# Designing a minibinder against a Spirochaetota nucleotidyl transferase domain

A surface that places exposed hydrophobic side chains beside charged ones poses a chemical problem: a binder has to cover the former without stranding the latter away from water or a countercharge. Such a site, spanning helices, strands and loops, is found on the polymerase nucleotidyl transferase domain-containing protein from Spirochaetota. All structures and binding effects described here are computed, not measured.

Target sequence: MDAFEKIRYNGIKIDKETITVIARKYGIKELSVFGSSIRDDFNENSDIDFLVVFDSSKEISLFDLLEIEQYFEDKLGRRVDLVEADGLVNPIRKKEILNTKMVLYVA

Starting binder, a helical minibinder of 86 residues: SLSREEKIEVLELIIMFAKGLLRDRSQVAKLKAEVRRGLKGKSPAAVDAAERLVERIANEAAYEGSDEYLEMILAQAEDLLERLQQ

The predicted pose of the binder on its target:
């Protein structure tokens, strides 16, 4: 089951074209979904959790991250928590994310 | 999206918050309250941005070994603030 099918089971409907638009604008190299988005306990109050890897040639600000979150929130109709892979310093959280992530997009 | 002035306002609060956490992680609630006071009268967009960044930072800062993360956030925020004020 690919990542799109998995999250669609939880009612998360997004296509690759929607991801490609923002990925080209900000230089996203990889986008993954993780956490409750791919678990059975996902519900209407759950945030959608994305893990993002940017092209190393791109300078991405804190505000760029917020704009990407807003883009996905507008498309998905619920809160998005965008986590930058380079910012994962908590080893418990890092292990959980890496163990549960499913890749949606690779440039 | 935020105006230049709104970004400056948000960054100043984020810098204060991150510096406060570096000094004393136990003060996260007090530091969040200080951010909220600094947001009084600011645009809804600036309030939303600051609150999202504060929660993002607080989530990582809960890990006691997060000094490197906080220093990275400070370096980015201070650099961005300097660029915006040129």
């Amino acid at each position: 089951m690919d990542a799109f099918e998995k999250i669609r089971y939880n009612g998360i409907k997004i296509d690759k074209e929607t991801i490609t638009v923002i990925a080209r604008k900000y230089g996203i190299k990889e986008l993954s979904v993780f956490g409750s988005s791919i678990r059975d306990d996902f519900n209407e109050n759950s945030d959608i959790d994305f893990l993002v890897v940017f092209d190393s040639s791109k300078e991405i600000s804190l505000f760029d991250l917020l704009e990407i979150e807003q883009y996905f929130e507008d498309k998905l109709g619920r809160r998005v928590d965008l986590v930058e892979a380079d910012g994962l310093v908590n080893p418990i959280r890092k292990k959980e994310i890496l163990n549960t992530k499913m890749v949606l997009y690779v440039a | 999206s935020l105006s230049r002035e709104e970004k400056i306002e948000v960054l100043e609060l984020i810098i204060m918050f991150a510096k406060g956490l570096l000094r004393d992680r136990s003060q996260v609630a007090k530091l969040k309250a200080e951010v909220r006071r600094g947001l009084k009268g600011k645009s809804p967009a600036a309030v939303d941005a600051a609150e999202r960044l504060v929660e993002r930072i607080a989530n990582e800062a809960a890990y006691e070994g997060s000094d490197e993360y906080l220093e990275m956030i400070l370096a980015q925020a201070e650099d961005l603030l300097e660029r915006l004020q040129q």

Initially, the binder's L2, K7, V10 and L11 gather around target F63. Binder helix 3 crosses the target's L62, L66 and E69 and reaches its R93, while helix 4 runs from target V89 to target E59. Each step mutates the current lead, at first this starting design, and is compared with it.

## Helix 3 and the target's charged residues

With L11I, R52L, E60S and Y63F, the binder is predicted to bind the target far less tightly. The variant has no reliable pose, so its contacts are unknown. Leucine cannot form the salt bridges that binder R52 makes with target E69 and E73, nor can serine match the one from binder E60 to target R93. These losses may contribute, but cannot be separated from the other mutations.

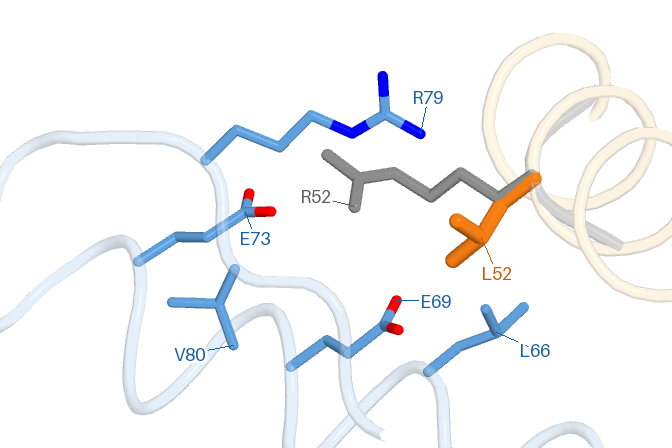
R52L laid onto the earlier pose near target L66, E69, E73 and R79, with the old side chain gray, the new one orange and target residues blue. Only one of the repeated predictions is pictured each time, with dashes for its possible hydrogen bonds; some don't hold up in repeat predictions, and the text doesn't count them.

Judged against the current lead, L11W with E60F confers greatly diminished predicted binding. Binder W11 reaches target L62 as well as F63, while binder F60 lies against target G87 and gives up the salt bridge to R93. Binder Y63 also loses target P91, and binder Y69 loses target V89. The bulky rings may disturb the fit at that end of the site.

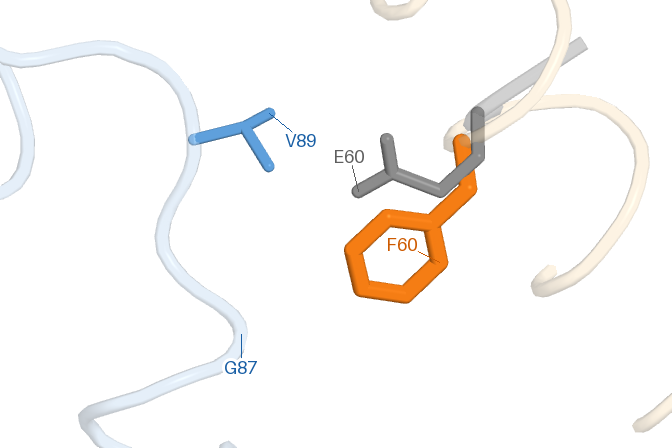
E60F near target G87 and V89, with the old binder laid onto the new pose.

The R52W, R56Y, E60K, L80Y variant loses much of its predicted affinity and cannot be placed on the target with confidence. Aromatic rings replace the arginines that pair with target E69, and a lysine replaces the glutamate facing target R93. Poor charge matching is a plausible cause, though added bulk could also matter.

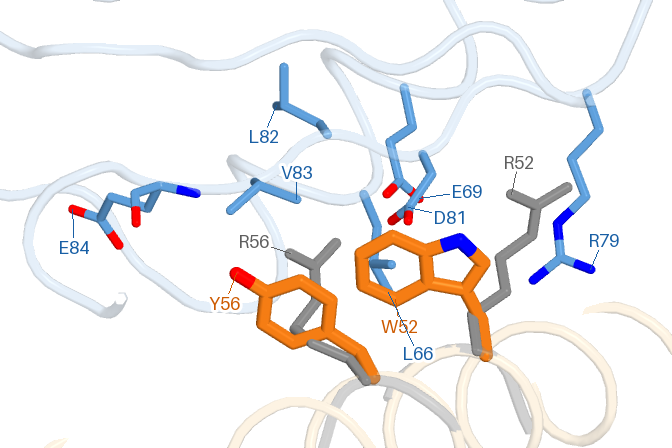
R52W and R56Y laid onto the earlier pose near target L66, E69, R79 and D81.

With R56K and M72F, the binder appears in the model to bind more tightly, and this variant becomes the current lead. Binder K56 gives up the arginine's packing against target L65, but keeps the salt bridge to E69 and the hydrogen bond to the L82 backbone, and also pairs with D81. Binder F72 rests on target D86 and G87, where methionine made no lasting contact. Meanwhile, binder Y63 shifts from target V89 and N90 to R93. Better charge pairing, added packing or both could account for the gain.

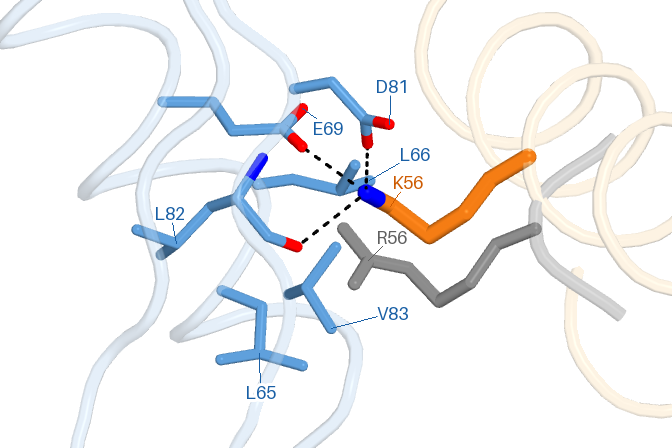
R56K among target L65, E69, D81 and L82.

Relative to this lead, R52V with S66G confers sharply diminished predicted binding. Binder V52 touches target L66 but abandons the salt bridges to E69 and E73, and binder residue 66 only grazes target N90 before and after. A small hydrophobic contact seems a poor exchange for those ion pairs, although glycine could also loosen the binder's loop.

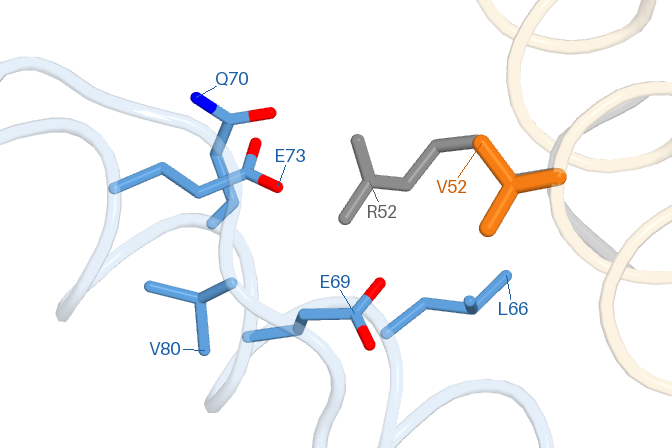
R52V near target L66, E69, Q70 and E73.

## The F63 patch and helix 4

The A49L variant is predicted to lose affinity. Leucine presses against target F63 and L66, which alanine only brushes, but binder L2 loses its own contact with F63. The larger side chain probably crowds a patch that is already well covered.

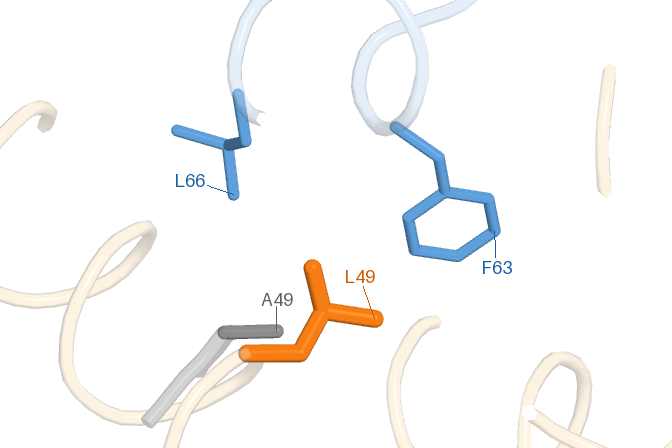
A49L beside target F63 and L66.

With R52E, Y63A, F72R and A77L, the binder is expected to bind far less tightly, and no dependable pose emerges. Binder E52 would face the like charges of target E69 and E73. The mutations also remove the binder rings that lie on target R93 and on D86 and G87, and enlarge a residue next to target L62. Any of these changes could be responsible.

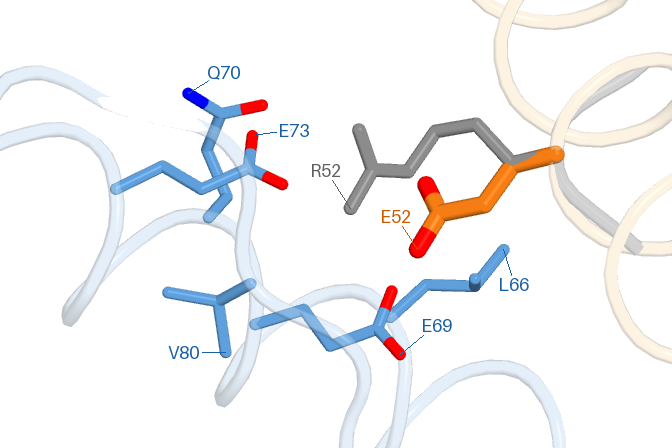
R52E laid onto the earlier pose near target L66, E69, Q70 and E73.

Judged against the current lead, Q85R confers essentially no change in predicted binding and is not retained. Neither side chain makes a persistent target contact from this position at the end of helix 4, so the new charge has no evident partner. Binder E68 slips off target V89 at no apparent cost.

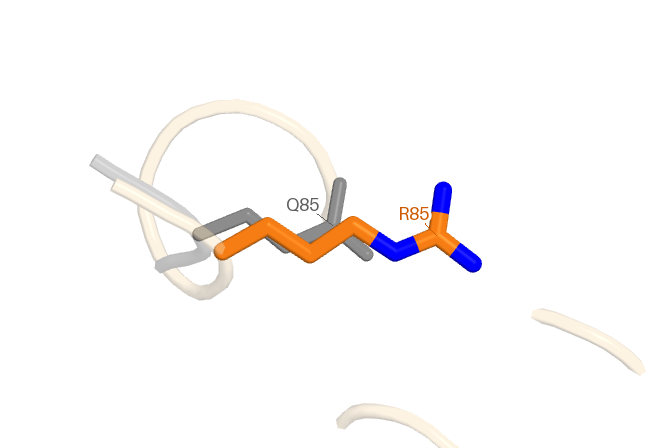
Q85R, with no target residue close enough to be drawn.

The L80T variant gains predicted affinity and becomes the current lead. Binder T80 keeps the leucine's contact with target S61 but no longer reaches F63. Elsewhere, binder L53 and I73 now meet target L62, and binder F72 extends to target E84. A smaller, partly polar side chain plausibly suits the neighboring serine and lets the helices settle closer to the target.

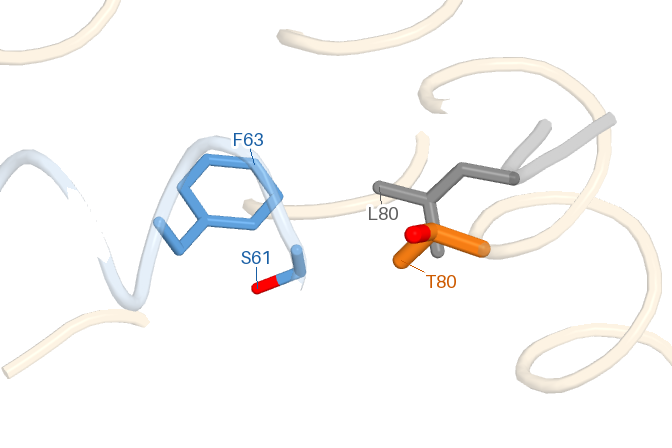
L80T beside target S61 and F63.

## Around target D81, R93 and the intervening loop

With A18V, E51S, Y63R and D79G, the binder is predicted to bind more tightly, and all of these mutations are carried forward. Binder R63 still lies against target R93, despite their like charges, and forms a salt bridge to D81 that tyrosine cannot. D79G removes an acid close to target E59, and binder R52 gains a hydrogen bond to target Q70. Binder positions 18 and 51 have no steady target contact either way. Improved electrostatics is a reasonable inference, but no single mutation can be credited.

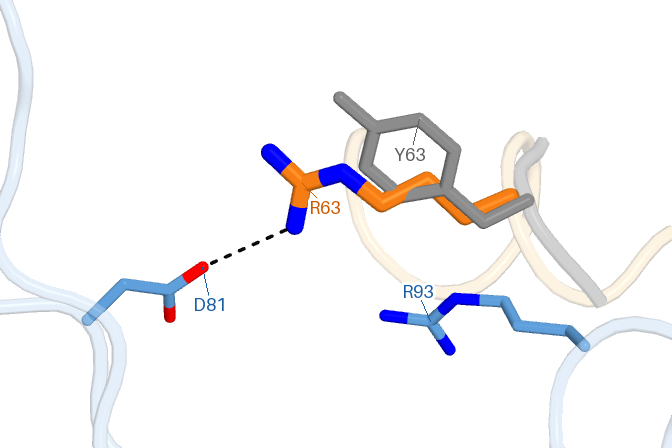
Y63R beside target D81 and R93.

Compared with the new lead, Y69Q confers diminished predicted binding. Tyrosine rests on target G87, whereas glutamine packs against V89 and hydrogen bonds to the backbone of G87, V89 and N90. However, binder R52 loses its bond to target Q70, and binder E60 leaves target V83. The new hydrogen bonds may do little more than replace those to water, without making up for the ring.

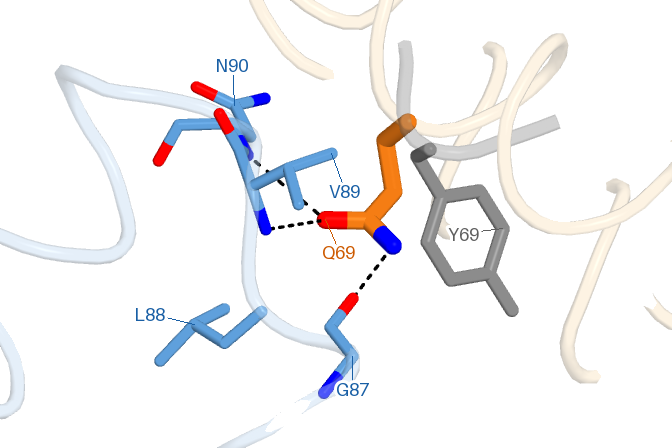
Y69Q along target G87, L88, V89 and N90.

The I73L variant keeps about the same predicted affinity and is set aside. Leucine only skims target L62, against which isoleucine packs. The exact shape of this hydrophobic side chain seems to matter little, perhaps because binder L53 and Q76 also cover that target residue.

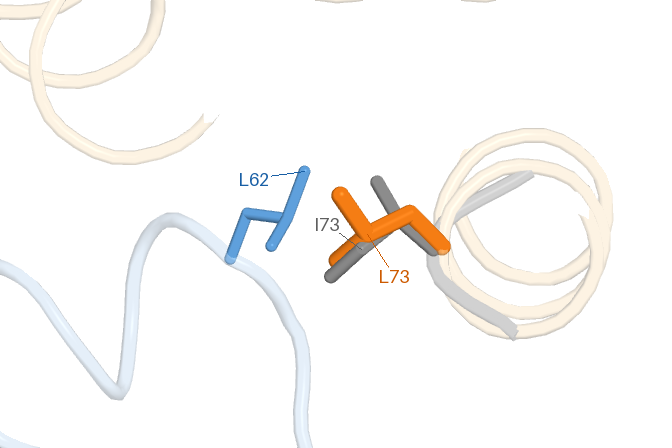
I73L next to target L62.

With E60Q, the binder is expected to bind about as tightly, and the lead is unchanged. A hydrogen bond replaces the salt bridge to target R93, and packing on V83 is lost, as is binder E64's packing on target N90. The neutral amide also removes a like-charge approach to target D81, so lost attraction and relieved repulsion may roughly cancel.

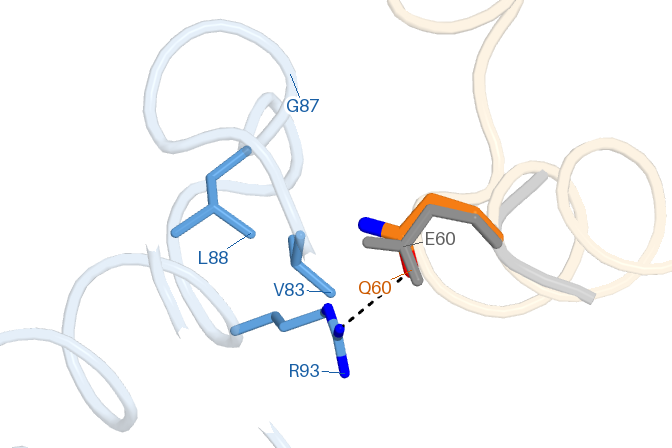
E60Q near target V83, G87, L88 and R93.

## Target L62, F63 and the opposite side of the site

Judged against the current lead, K7I with A77N confers diminished predicted binding. Binder I7 contacts target F63 just as lysine does, binder N77 sits more firmly on target L62 than alanine, and binder L53 gains contact with F63. These contacts do not explain the decline, though placing a polar amide against leucine may carry a desolvation cost.

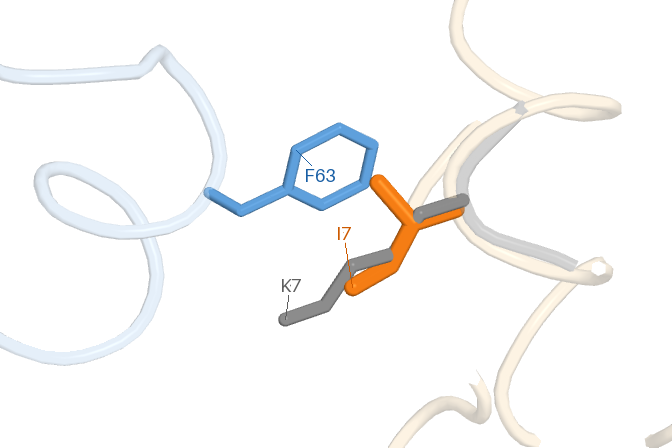
K7I beside target F63.

The R63D variant suffers a large loss of predicted affinity and yields no trustworthy pose. Aspartate might seem a natural partner for target R93, but it cannot keep the arginine's salt bridge to target D81 and is much shorter. It also adds an acid near binder E60 and E64. Because this mutation stands alone, it shows that the prediction is highly sensitive to binder position 63, probably through local charge balance.

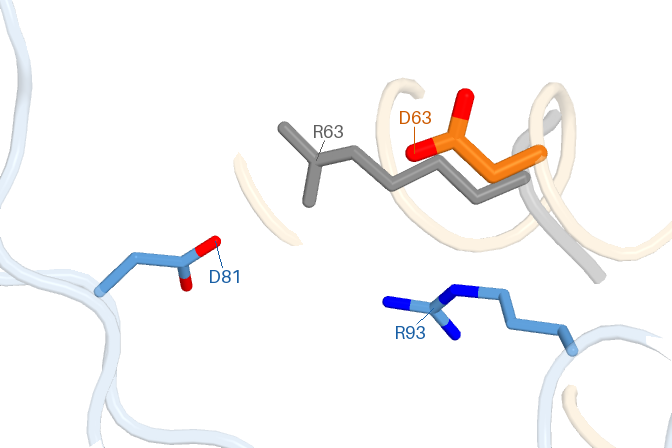
R63D laid onto the earlier pose near target D81 and R93.

With L53E, Y69N, F72R and Q76L, the binder is predicted to bind far less tightly, and it adopts a different pose. Binder E53 trades packing on target L62 and L66 for contact with F63 and a hydrogen bond to the L62 backbone. Binder N69 and R72 lose hold of the target around G87. Binder L76 moves to target F63, without the glutamine's hydrogen bonds to E84 and the I60 backbone. Swapping polar and nonpolar character across this face probably undermines the original fit.

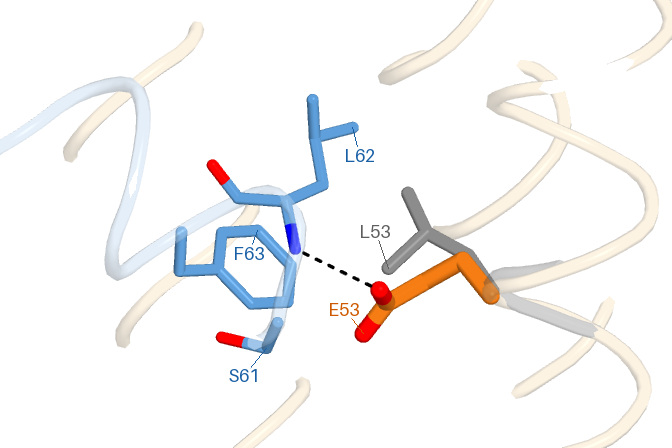
L53E near target S61, L62 and F63, with the old binder laid onto the new pose.

Against the current lead, E68D confers no appreciable change in predicted binding and is not adopted. The shorter acid still touches target V89, although binder Y69 loses contact with target G87. Side-chain length appears to matter little here, and the result suggests that the Y69 contact alone is not decisive.

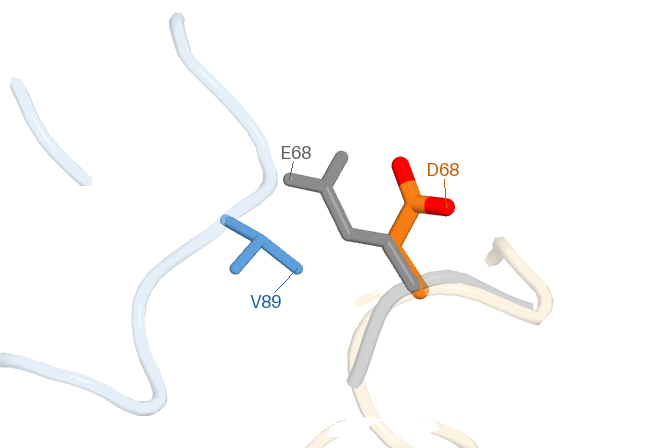
E68D beside target V89.

## The complete interface

The best design overall carries A18V, E51S, R56K, Y63R, M72F, D79G and L80T. It is predicted to bind far better than the starting design, with a confidently modelled interface.

Final binder: SLSREEKIEVLELIIMFVKGLLRDRSQVAKLKAEVRRGLKGKSPAAVDAASRLVEKIANEAAREGSDEYLEFILAQAEGTLERLQQ

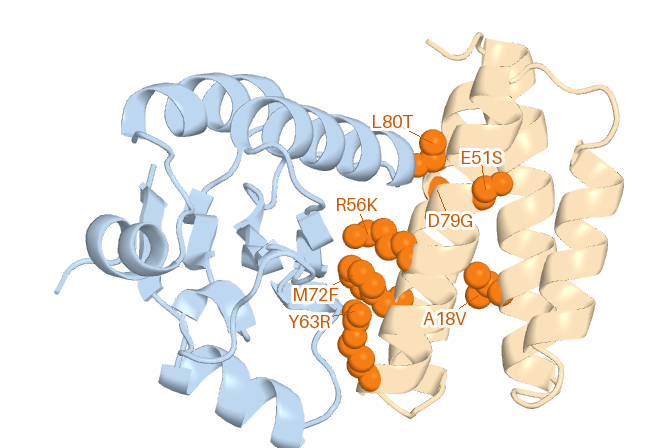
The final complex, with the target pale blue, the binder pale orange and the side chains that differ from the start shown as orange spheres.

The predictions favor positive charge along binder helix 3: R52 for target E69 and E73, K56 for E69 and D81, and R63 for D81. Only position 63 is tested alone, but every variant that replaces R52 fares far worse. Target R93 pairs with binder E60 and E64, and a neutral amide serves about as well at position 60. Binder E64 also hydrogen bonds to the backbone of the target's V89 and N90.

The favored designs cover target F63 with binder L2, K7, V10 and L11, and target L62 with binder L53 and an aliphatic residue at 73. Aromatic rings at binder 69 and 72 lie over the target's G87 region. Further along helix 4, binder Q76 hydrogen bonds to target E84 and the I60 backbone, the small T80 meets target S61, and binder R83 pairs with target E59.

The predictions argue against an acid at binder 63, leucine at 49 or 80, and glutamine in place of Y69. Less directly, they disfavor removing the positive charge at binder 52. Added contacts alone are a poor guide: this target appears to prefer matched charges and side chains compact enough to leave neighboring contacts in place.